# An antibody Fv against a Bacillaceae DUF3954 protein

The surface covered by the binder on the DUF3954 domain-containing protein from Bacillaceae consisted mostly of β-strands, with a few loop residues alongside. It mixed valine and leucine side chains with histidines and charges of both signs.

Target sequence: MNNKKLVLPKKETIDLTENATYVVSDGKLEKLPMPRTGYGEHVVEWLGGHMHKSVNTEVKKAVRNE

Starting Fv: VH: EVQLVESGGGVVQPGGSLRLSCAVSGFTISDYDMHWVRQAPGKGLDWVSLISKGHGDSYYADSVKGRFTISRDSSKNSLYLQMNSLRTEDTALYYCAKNGEDDEENSVEYFDIWGQGTMVTVSS VL: DIQMTQSPSSLSASVGDRVTITCRASQSVKIVLNWYQQKPGKAPKLLIYVANKLQSGVPSRFSGSGSGTDFTLTISSLQPEDFATYYCQQSFRTPDTFGPGTKVDIK

Here is the predicted structure of the unmutated complex.
């Protein structure tokens, strides 16, 4: 008996030592890198069960001297 | 060279139908979200519809939902808008528009290439 | 739907002037705000995307700024070819919506 894989689920390896958001849609893995400032948001709009938009916003914190 | 050329506009009575075409050259139509945007004479811009890259899911402005159908034909590299049950308020210049490239940070809509438009007049 | 407004609705300016156009959204669109230029009889042309990114081939006198609900398009030194109507567009939430336009005329 041949033990070759006939059909494989789509799988990917991600680096758990790297902070990021990962989105899976339509058999593709999309990496949304952490905002460069370390503060911010990732926003994903889904339309009809598919990822349509992704937005990376950075927040620049004001420094308060008190 | 990237080009979008719309055609199929004309004059119809209310309740009539038209089919608009947008011939695409310089890129593969299914690699980008494609849009229809209209502009009534002397008025601003009004988003009408999109067909998504890849699978080709379709989305519509509420004002045209159920009356208009966006589609594409990859073999002809063309975008279409089937317009049924036309109303006088649908009178406009209709543009097809290409979504711009994603960047490292964002995958969002902005229209980097537009056609010249085709005029649709709905009058009794 | 997210409503967009623009101010002013029209302005008159001379070549060399600094021109500022504002765009306001009815709710936050984060940074997903684009600017287009349209000349009579022509299709719109993309100037700025994602608040402040300059489209390839657009002169550096054009710049965009803002986030959330308030956005600005600035032309640092107006040129003869810049007399046109300018539209903002939010594309943060489907359906996309455009501002009503700002017409820049010759003084």
């Amino acid at each position: 008996m041949n033990n070759k894989k006939l059909v494989l689920p789509k799988k990917e390896t991600i680096d758990l030592t790297e902070n990021a958001t990962y989105v899976v849609s339509d058999g593709k893995l999309e990496k949304l890198p952490m905002p460069r400032t370390g503060y911010g948001e990732h926003v994903v709009e889904w339309l009809g069960g598919h990822m349509h938009k992704s937005v990376n916003t950075e927040v620049k914190k004001a420094v308060r001297n008190e | 060279e990237v080009q979008l050329v719309e055609s199929g506009g004309g004059v119809v009575q209310p309740g009539g139908s038209l089919r608009l075409s947008c011939a695409v050259s310089g890129f593969t139509i299914s690699d980008y979200d494609m849009h229809w945007v209209r502009q009534a004479p002397g008025k601003g811009l009004d988003w009408v519809s999109l067909i998504s890259k890849g699978h080709g899911d379709s989305y519509y402005a509420d004002s045209v939902k159920g009356r208009f159908t966006i589609s594409r034909d990859s073999s002809k590299n063309s975008l279409y808008l089937q317009m049924n049950s036309l109303r006088t308020e649908d009178t406009a210049l209709y543009y097809c528009a290409k979504n711009g490239e994603d960047d490292e940070e964002n995958s969002v809509e902005y229209f980097d290439i537009w056609g010249q438009g085709t005029m649709v007049t709905v009058s009794s | 739907d997210i409503q967009m407004t623009q101010s002013p609705s029209s302005l008159s300016a001379s070549v060399g002037d600094r021109v500022t156009i504002t765009c306001r959204a009815s709710q936050s669109v984060k940074i997903v705000l684009n600017w287009y230029q349209q000349k009579p009889g022509k299709a719109p042309k993309l100037l700025i995307y994602v608040a402040n990114k300059l489209q390839s081939g657009v002169p550096s006198r054009f710049s965009g700024s803002g986030s959330g609900t308030d956005f600005t398009l600035t032309i640092s030194s107006l040129q003869p070819e810049d007399f046109a109507t300018y539209y903002c567009q939010q594309s943060f939430r489907t359906p996309d919506t455009f501002g009503p336009g700002t017409k820049v005329d010759i003084k």

Nothing was measured in a lab: the structures were predicted, and the effect of each swap was judged from the computed interface. Binder residues carry H: for the heavy chain or L: for the light chain, and target residues have no prefix. Numbering runs sequentially along each chain. Each design was built on the running best, initially the starting Fv, and compared with it.

## CDR-H2 and the histidine patch

Design 1 carried H:D57→Y, and its predicted grip on the target tightened. The aspartate in CDR-H2 had hydrogen-bonded to H50. Tyrosine instead lay against H50 and hydrogen-bonded to H52. A ring can offer histidine a broad face that a short carboxylate lacks, which probably explained the gain. This design became the running best.

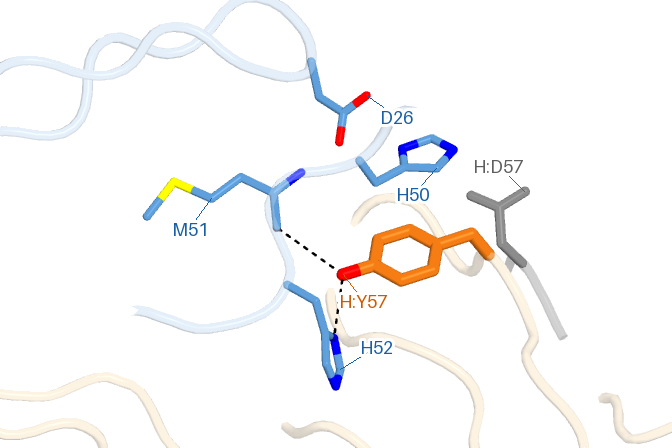
H:D57→Y beside D26, H50, M51 and H52, with the old side chain in gray, the new one in orange and target residues in blue. Only one of the repeated predictions is pictured each time, with dashes for its possible hydrogen bonds; the text counts only contacts that most of the models share.

## CDR-H3, CDR-L1 and the neighboring loops

Design 2 combined H:E105→Y + L:K30→R, and predicted affinity went up. In CDR-H3, the glutamate had formed a salt bridge with R36 and touched N56. Tyrosine gave up the charge pair but spread across P33, R36 and N56, a surface whose proline ring and flat polar groups can suit an aromatic partner. In CDR-L1, arginine kept the lysine's salt bridge to E41 and its contact with T57, and also pressed against E41. Either swap could have been responsible, and both were carried forward.

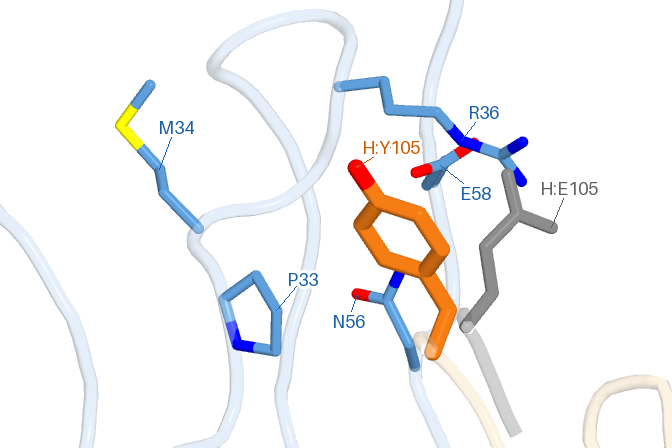
H:E105→Y with target residues P33, M34, R36, N56 and E58.

Design 3 made H:Y57→F + H:Y105→W + L:R30→Q, and modelled binding deteriorated sharply. Phenylalanine touched L47 and H50 but no longer engaged H52. Tryptophan covered the same residues as the tyrosine before it. Glutamine hydrogen-bonded to E41 and T57, though a neutral amide could not preserve the salt bridge. Elsewhere, H:H55 lost contact with H50 and H:E109 gained packing against K53. The missing charge pair was one plausible cost among several, and the running best stood.

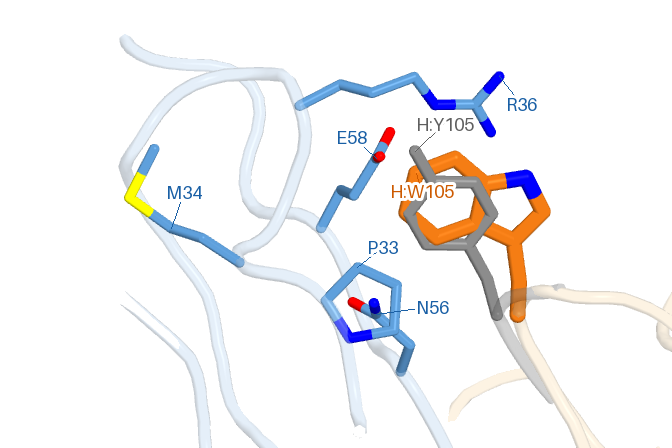
H:Y105→W with target residues P33, M34, R36, N56 and E58.

In design 4, with H:Y105→P + L:R30→K, computed affinity for the target was reduced. Proline reached only N56, leaving the P33 and R36 surface that tyrosine had covered. Lysine still paired with E41 and touched T57, but lacked arginine's packing against E41. Lost packing at either site could have explained the drop, and neither swap was kept.

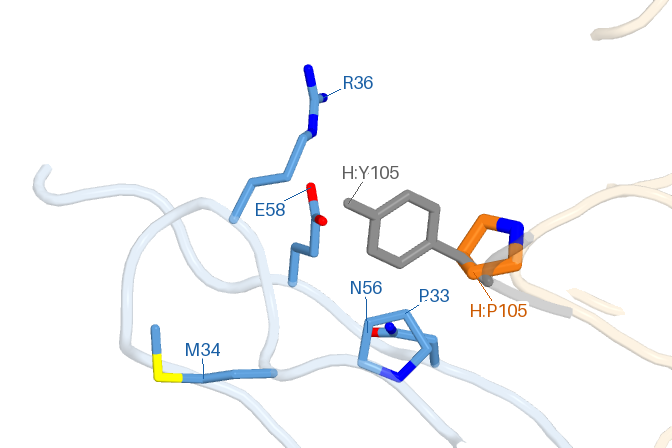
H:Y105→P with target residues P33, M34, R36, N56 and E58.

After L:R30→H in design 5, the predicted affinity was lower. Histidine stayed against T57 but lost both the salt bridge and the packing with E41. Since histidine is shorter than arginine and mostly uncharged at neutral pH, this lone swap suggested that the position needed a positive charge long enough to reach E41. L:R30 remained.

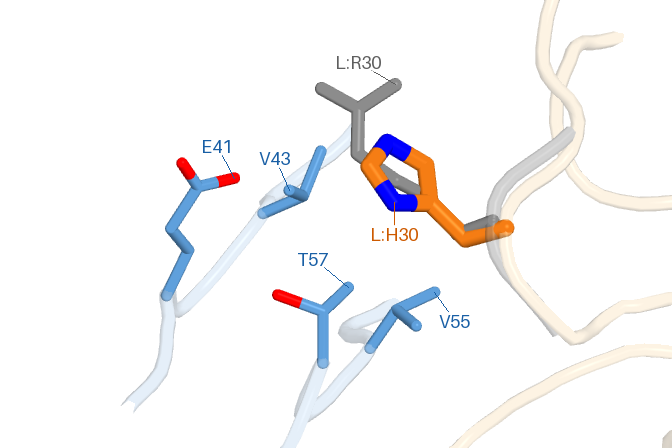
L:R30→H with target residues E41, V43, V55 and T57.

Design 6 carried L:K53→H, and its modelled grip neither tightened nor loosened appreciably. Neither side chain at this CDR-L2 position made a lasting contact with the target, so there was apparently little to gain or lose. The swap was not adopted.

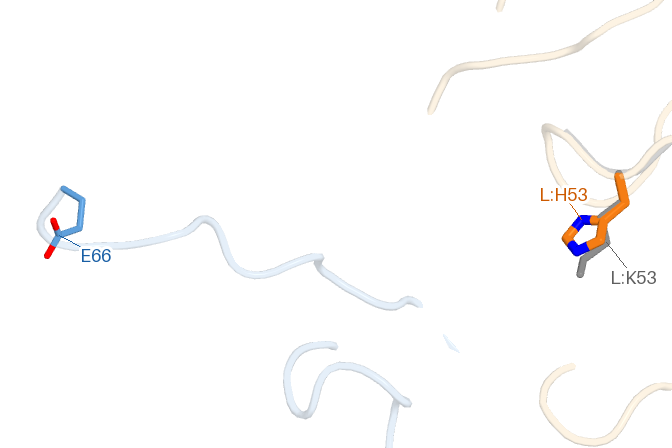
L:K53→H with target residue E66.

Design 7 combined H:E104→P + H:E109→D + L:L33→V, and predicted affinity went up. In CDR-H3, H:E104 had rested on P33, whereas proline only grazed K31 and P33. The shorter acid at H:109 kept the hydrogen bond to H52 and the salt bridge to K53 but stopped packing against H52. Position L:33 had no consistent target contact before or after. Meanwhile, H:Y105 gained a main-chain hydrogen bond with the backbone of N56. Proline restricts backbone motion and may have settled the loop against that strand, although no swap was tested alone. All three entered the running best.

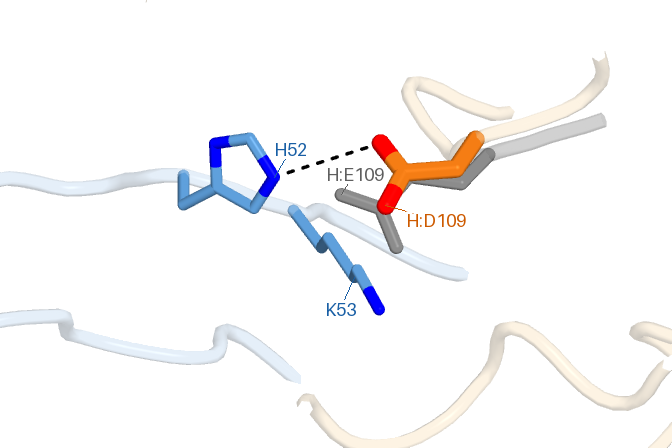
H:E109→D with target residues H52 and K53.

## The surface around L47, H50 and H52

In design 8, with H:L50→E, computed binding deteriorated. The CDR-H2 leucine had lain against H52. Glutamate kept that contact and added a hydrogen bond, but its neighbors rearranged. H:Y57 lost its hydrogen bonds to H52 and the M51 backbone and engaged D26 instead, H:H55 left H50, and H:Y59 came against H52. The acid may have competed with H:Y57 for H52, and a charge is also costly to bury. Leucine was retained.

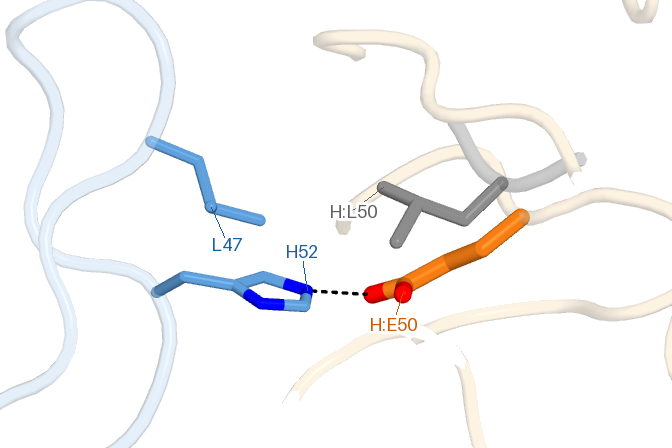
H:L50→E with target residues L47 and H52.

In design 9, with H:Y57→T + L:R93→Q, predicted affinity was greatly reduced. Threonine touched and hydrogen-bonded to H50, but did not reach H52 or the M51 backbone as tyrosine had. In CDR-L3, both arginine and glutamine merely brushed E45 and K53. The contacts pointed to the lost ring as the likelier cause, without excluding an effect of the lost charge. Both swaps were discarded.

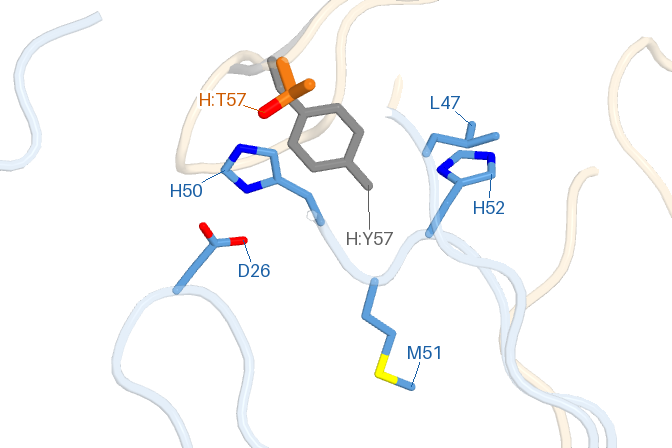
H:Y57→T with target residues D26, L47, H50, M51 and H52.

After H:Y57→F alone in design 10, the expected affinity was about the same. Phenylalanine gave up the hydrogen bonds to H52 and the M51 backbone, yet still lay against both histidines and also reached L47. The ring therefore seemed to matter more than its hydroxyl. This also hinted that the other swaps had driven the loss in design 3, although the background differed. The running best kept tyrosine.

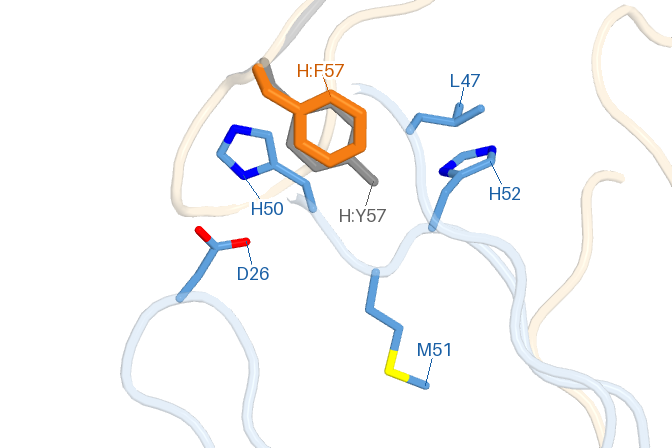
H:Y57→F with target residues D26, L47, H50, M51 and H52.

Design 11 carried H:Y59→G + H:N106→R + L:R30→K, and its predicted grip loosened markedly. Glycine removed the CDR-H2 ring that had covered L47. H:L50 and H:Y57 picked up contact with that leucine, while L:T94 lost it. Arginine at H:106 preserved the hydrogen bond to the N56 backbone, but nearby H:D109 lost its bond to H52. Lysine kept the E41 salt bridge and leaned on T57 instead of E41. The disturbance around L47 was a plausible cause, though the swaps could not be separated. None was kept.

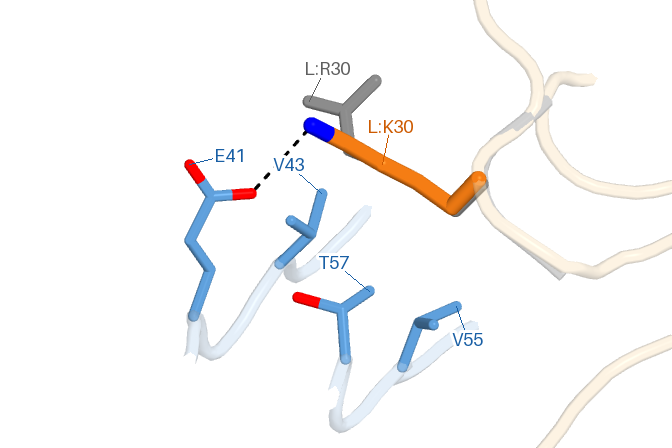
L:R30→K with target residues E41, V43, V55 and T57.

Design 12 made only H:Y59→L, and predicted affinity went down. Leucine still touched L47, but H:H55 came away from D26 and H:Y57 lost its hydrogen bond to the M51 backbone. Hydrophobic contact alone seemed insufficient, and the larger, flatter tyrosine may also have helped position the rest of CDR-H2. H:Y59 stayed.

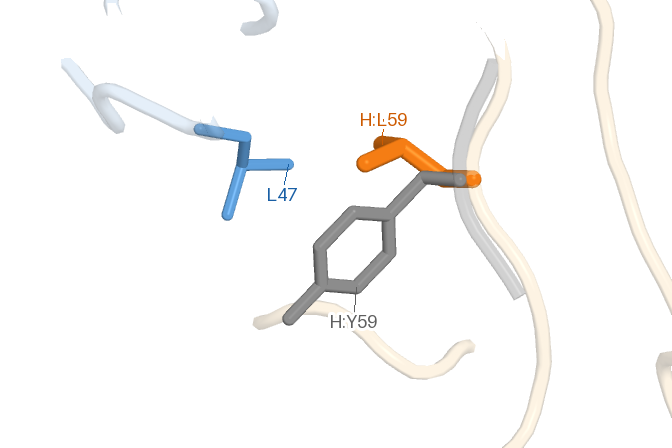
H:Y59→L with target residue L47.

## CDR-L3 and the strands around K53 and V55

In design 13, with H:H55→F + L:S91→T + L:F92→L, modelled binding deteriorated. Phenylalanine in CDR-H2 touched D26 and H50 as histidine had, and threonine in CDR-L3 kept the hydrogen bond from its backbone to K53. The clearest change was at L:92, where phenylalanine had covered V43 and V55 but leucine only skimmed them. L:R30 also lost its packing against E41. Poorer coverage of the valines probably contributed, and the running best was unchanged.

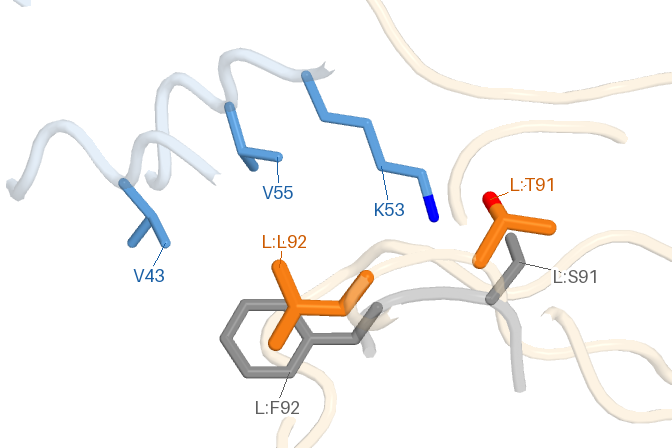
L:F92→L + L:S91→T with target residues V43, K53 and V55.

In design 14, with H:Y57→D + H:Y105→E + L:D96→L, computed affinity was much reduced. Aspartate at H:57 made only glancing contact near H50. Glutamate at H:105 regained the salt bridge to R36, but lost the tyrosine's packing and backbone hydrogen bond and sat near the like charge of E58. In CDR-L3, leucine removed a salt bridge to K53, and L:T94 lost its bond to K53 and its contact with L47. Each swap had a plausible cost, and all were dropped.

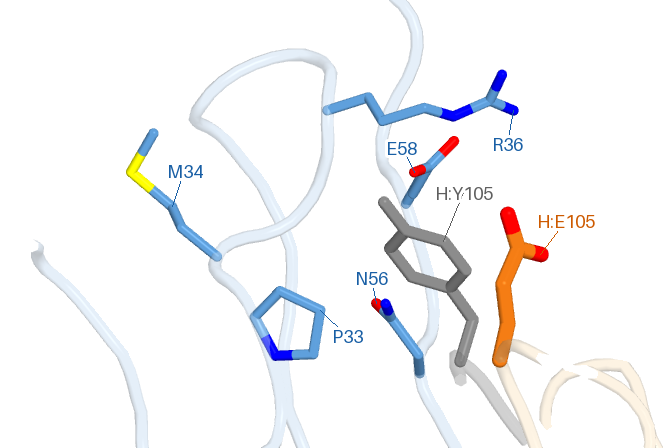
H:Y105→E with target residues P33, M34, R36, N56 and E58.

After L:R30→K + L:I31→F in design 15, the predicted affinity was lower. Lysine again held the E41 salt bridge while trading packing on E41 for T57. Next to it in CDR-L1, isoleucine had scarcely reached N56, whereas phenylalanine lay across V55, N56 and T57. With the target apparently better covered, the contacts did not readily explain the decline. Neither swap was carried forward.

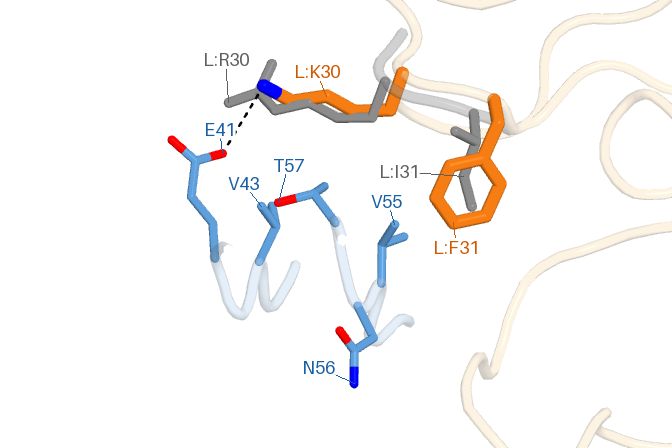
L:R30→K + L:I31→F with target residues E41, V43, V55, N56 and T57.

## The whole interface

The overall best was design 7, which differed from the start by H:D57→Y + H:E104→P + H:E105→Y + H:E109→D + L:K30→R + L:L33→V. It was predicted to bind far better than the starting Fv, with moderate confidence in the modelled interface.

Final Fv: VH: EVQLVESGGGVVQPGGSLRLSCAVSGFTISDYDMHWVRQAPGKGLDWVSLISKGHGYSYYADSVKGRFTISRDSSKNSLYLQMNSLRTEDTALYYCAKNGEDDPYNSVDYFDIWGQGTMVTVSS VL: DIQMTQSPSSLSASVGDRVTITCRASQSVRIVVNWYQQKPGKAPKLLIYVANKLQSGVPSRFSGSGSGTDFTLTISSLQPEDFATYYCQQSFRTPDTFGPGTKVDIK

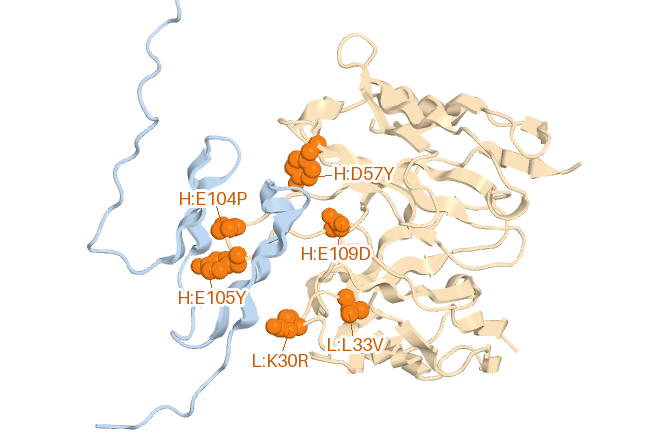
The final complex, with the target in pale blue, the binder in pale orange and side chains that differ from the start as orange spheres.

The predictions favored aromatic side chains laid over the target's strands: tyrosine or phenylalanine at H:57 against H50 and H52, and tyrosine at H:59 on L47. Tyrosine at H:105 across P33, R36 and N56, and phenylalanine at L:92 over V43 and V55, were also favored, though only on evidence from combined swaps. The preferred design paired arginine at L:30 with E41, and aspartates at H:109 and L:96 with K53. It also kept hydrogen bonds from CDR-H3 to the backbone of S54 and N56, and from L:T94 to E45 and K53. The predictions argued against replacing these rings with smaller or acidic side chains, putting an acid in place of the nonpolar H:L50, or removing the charged partners of E41 and K53.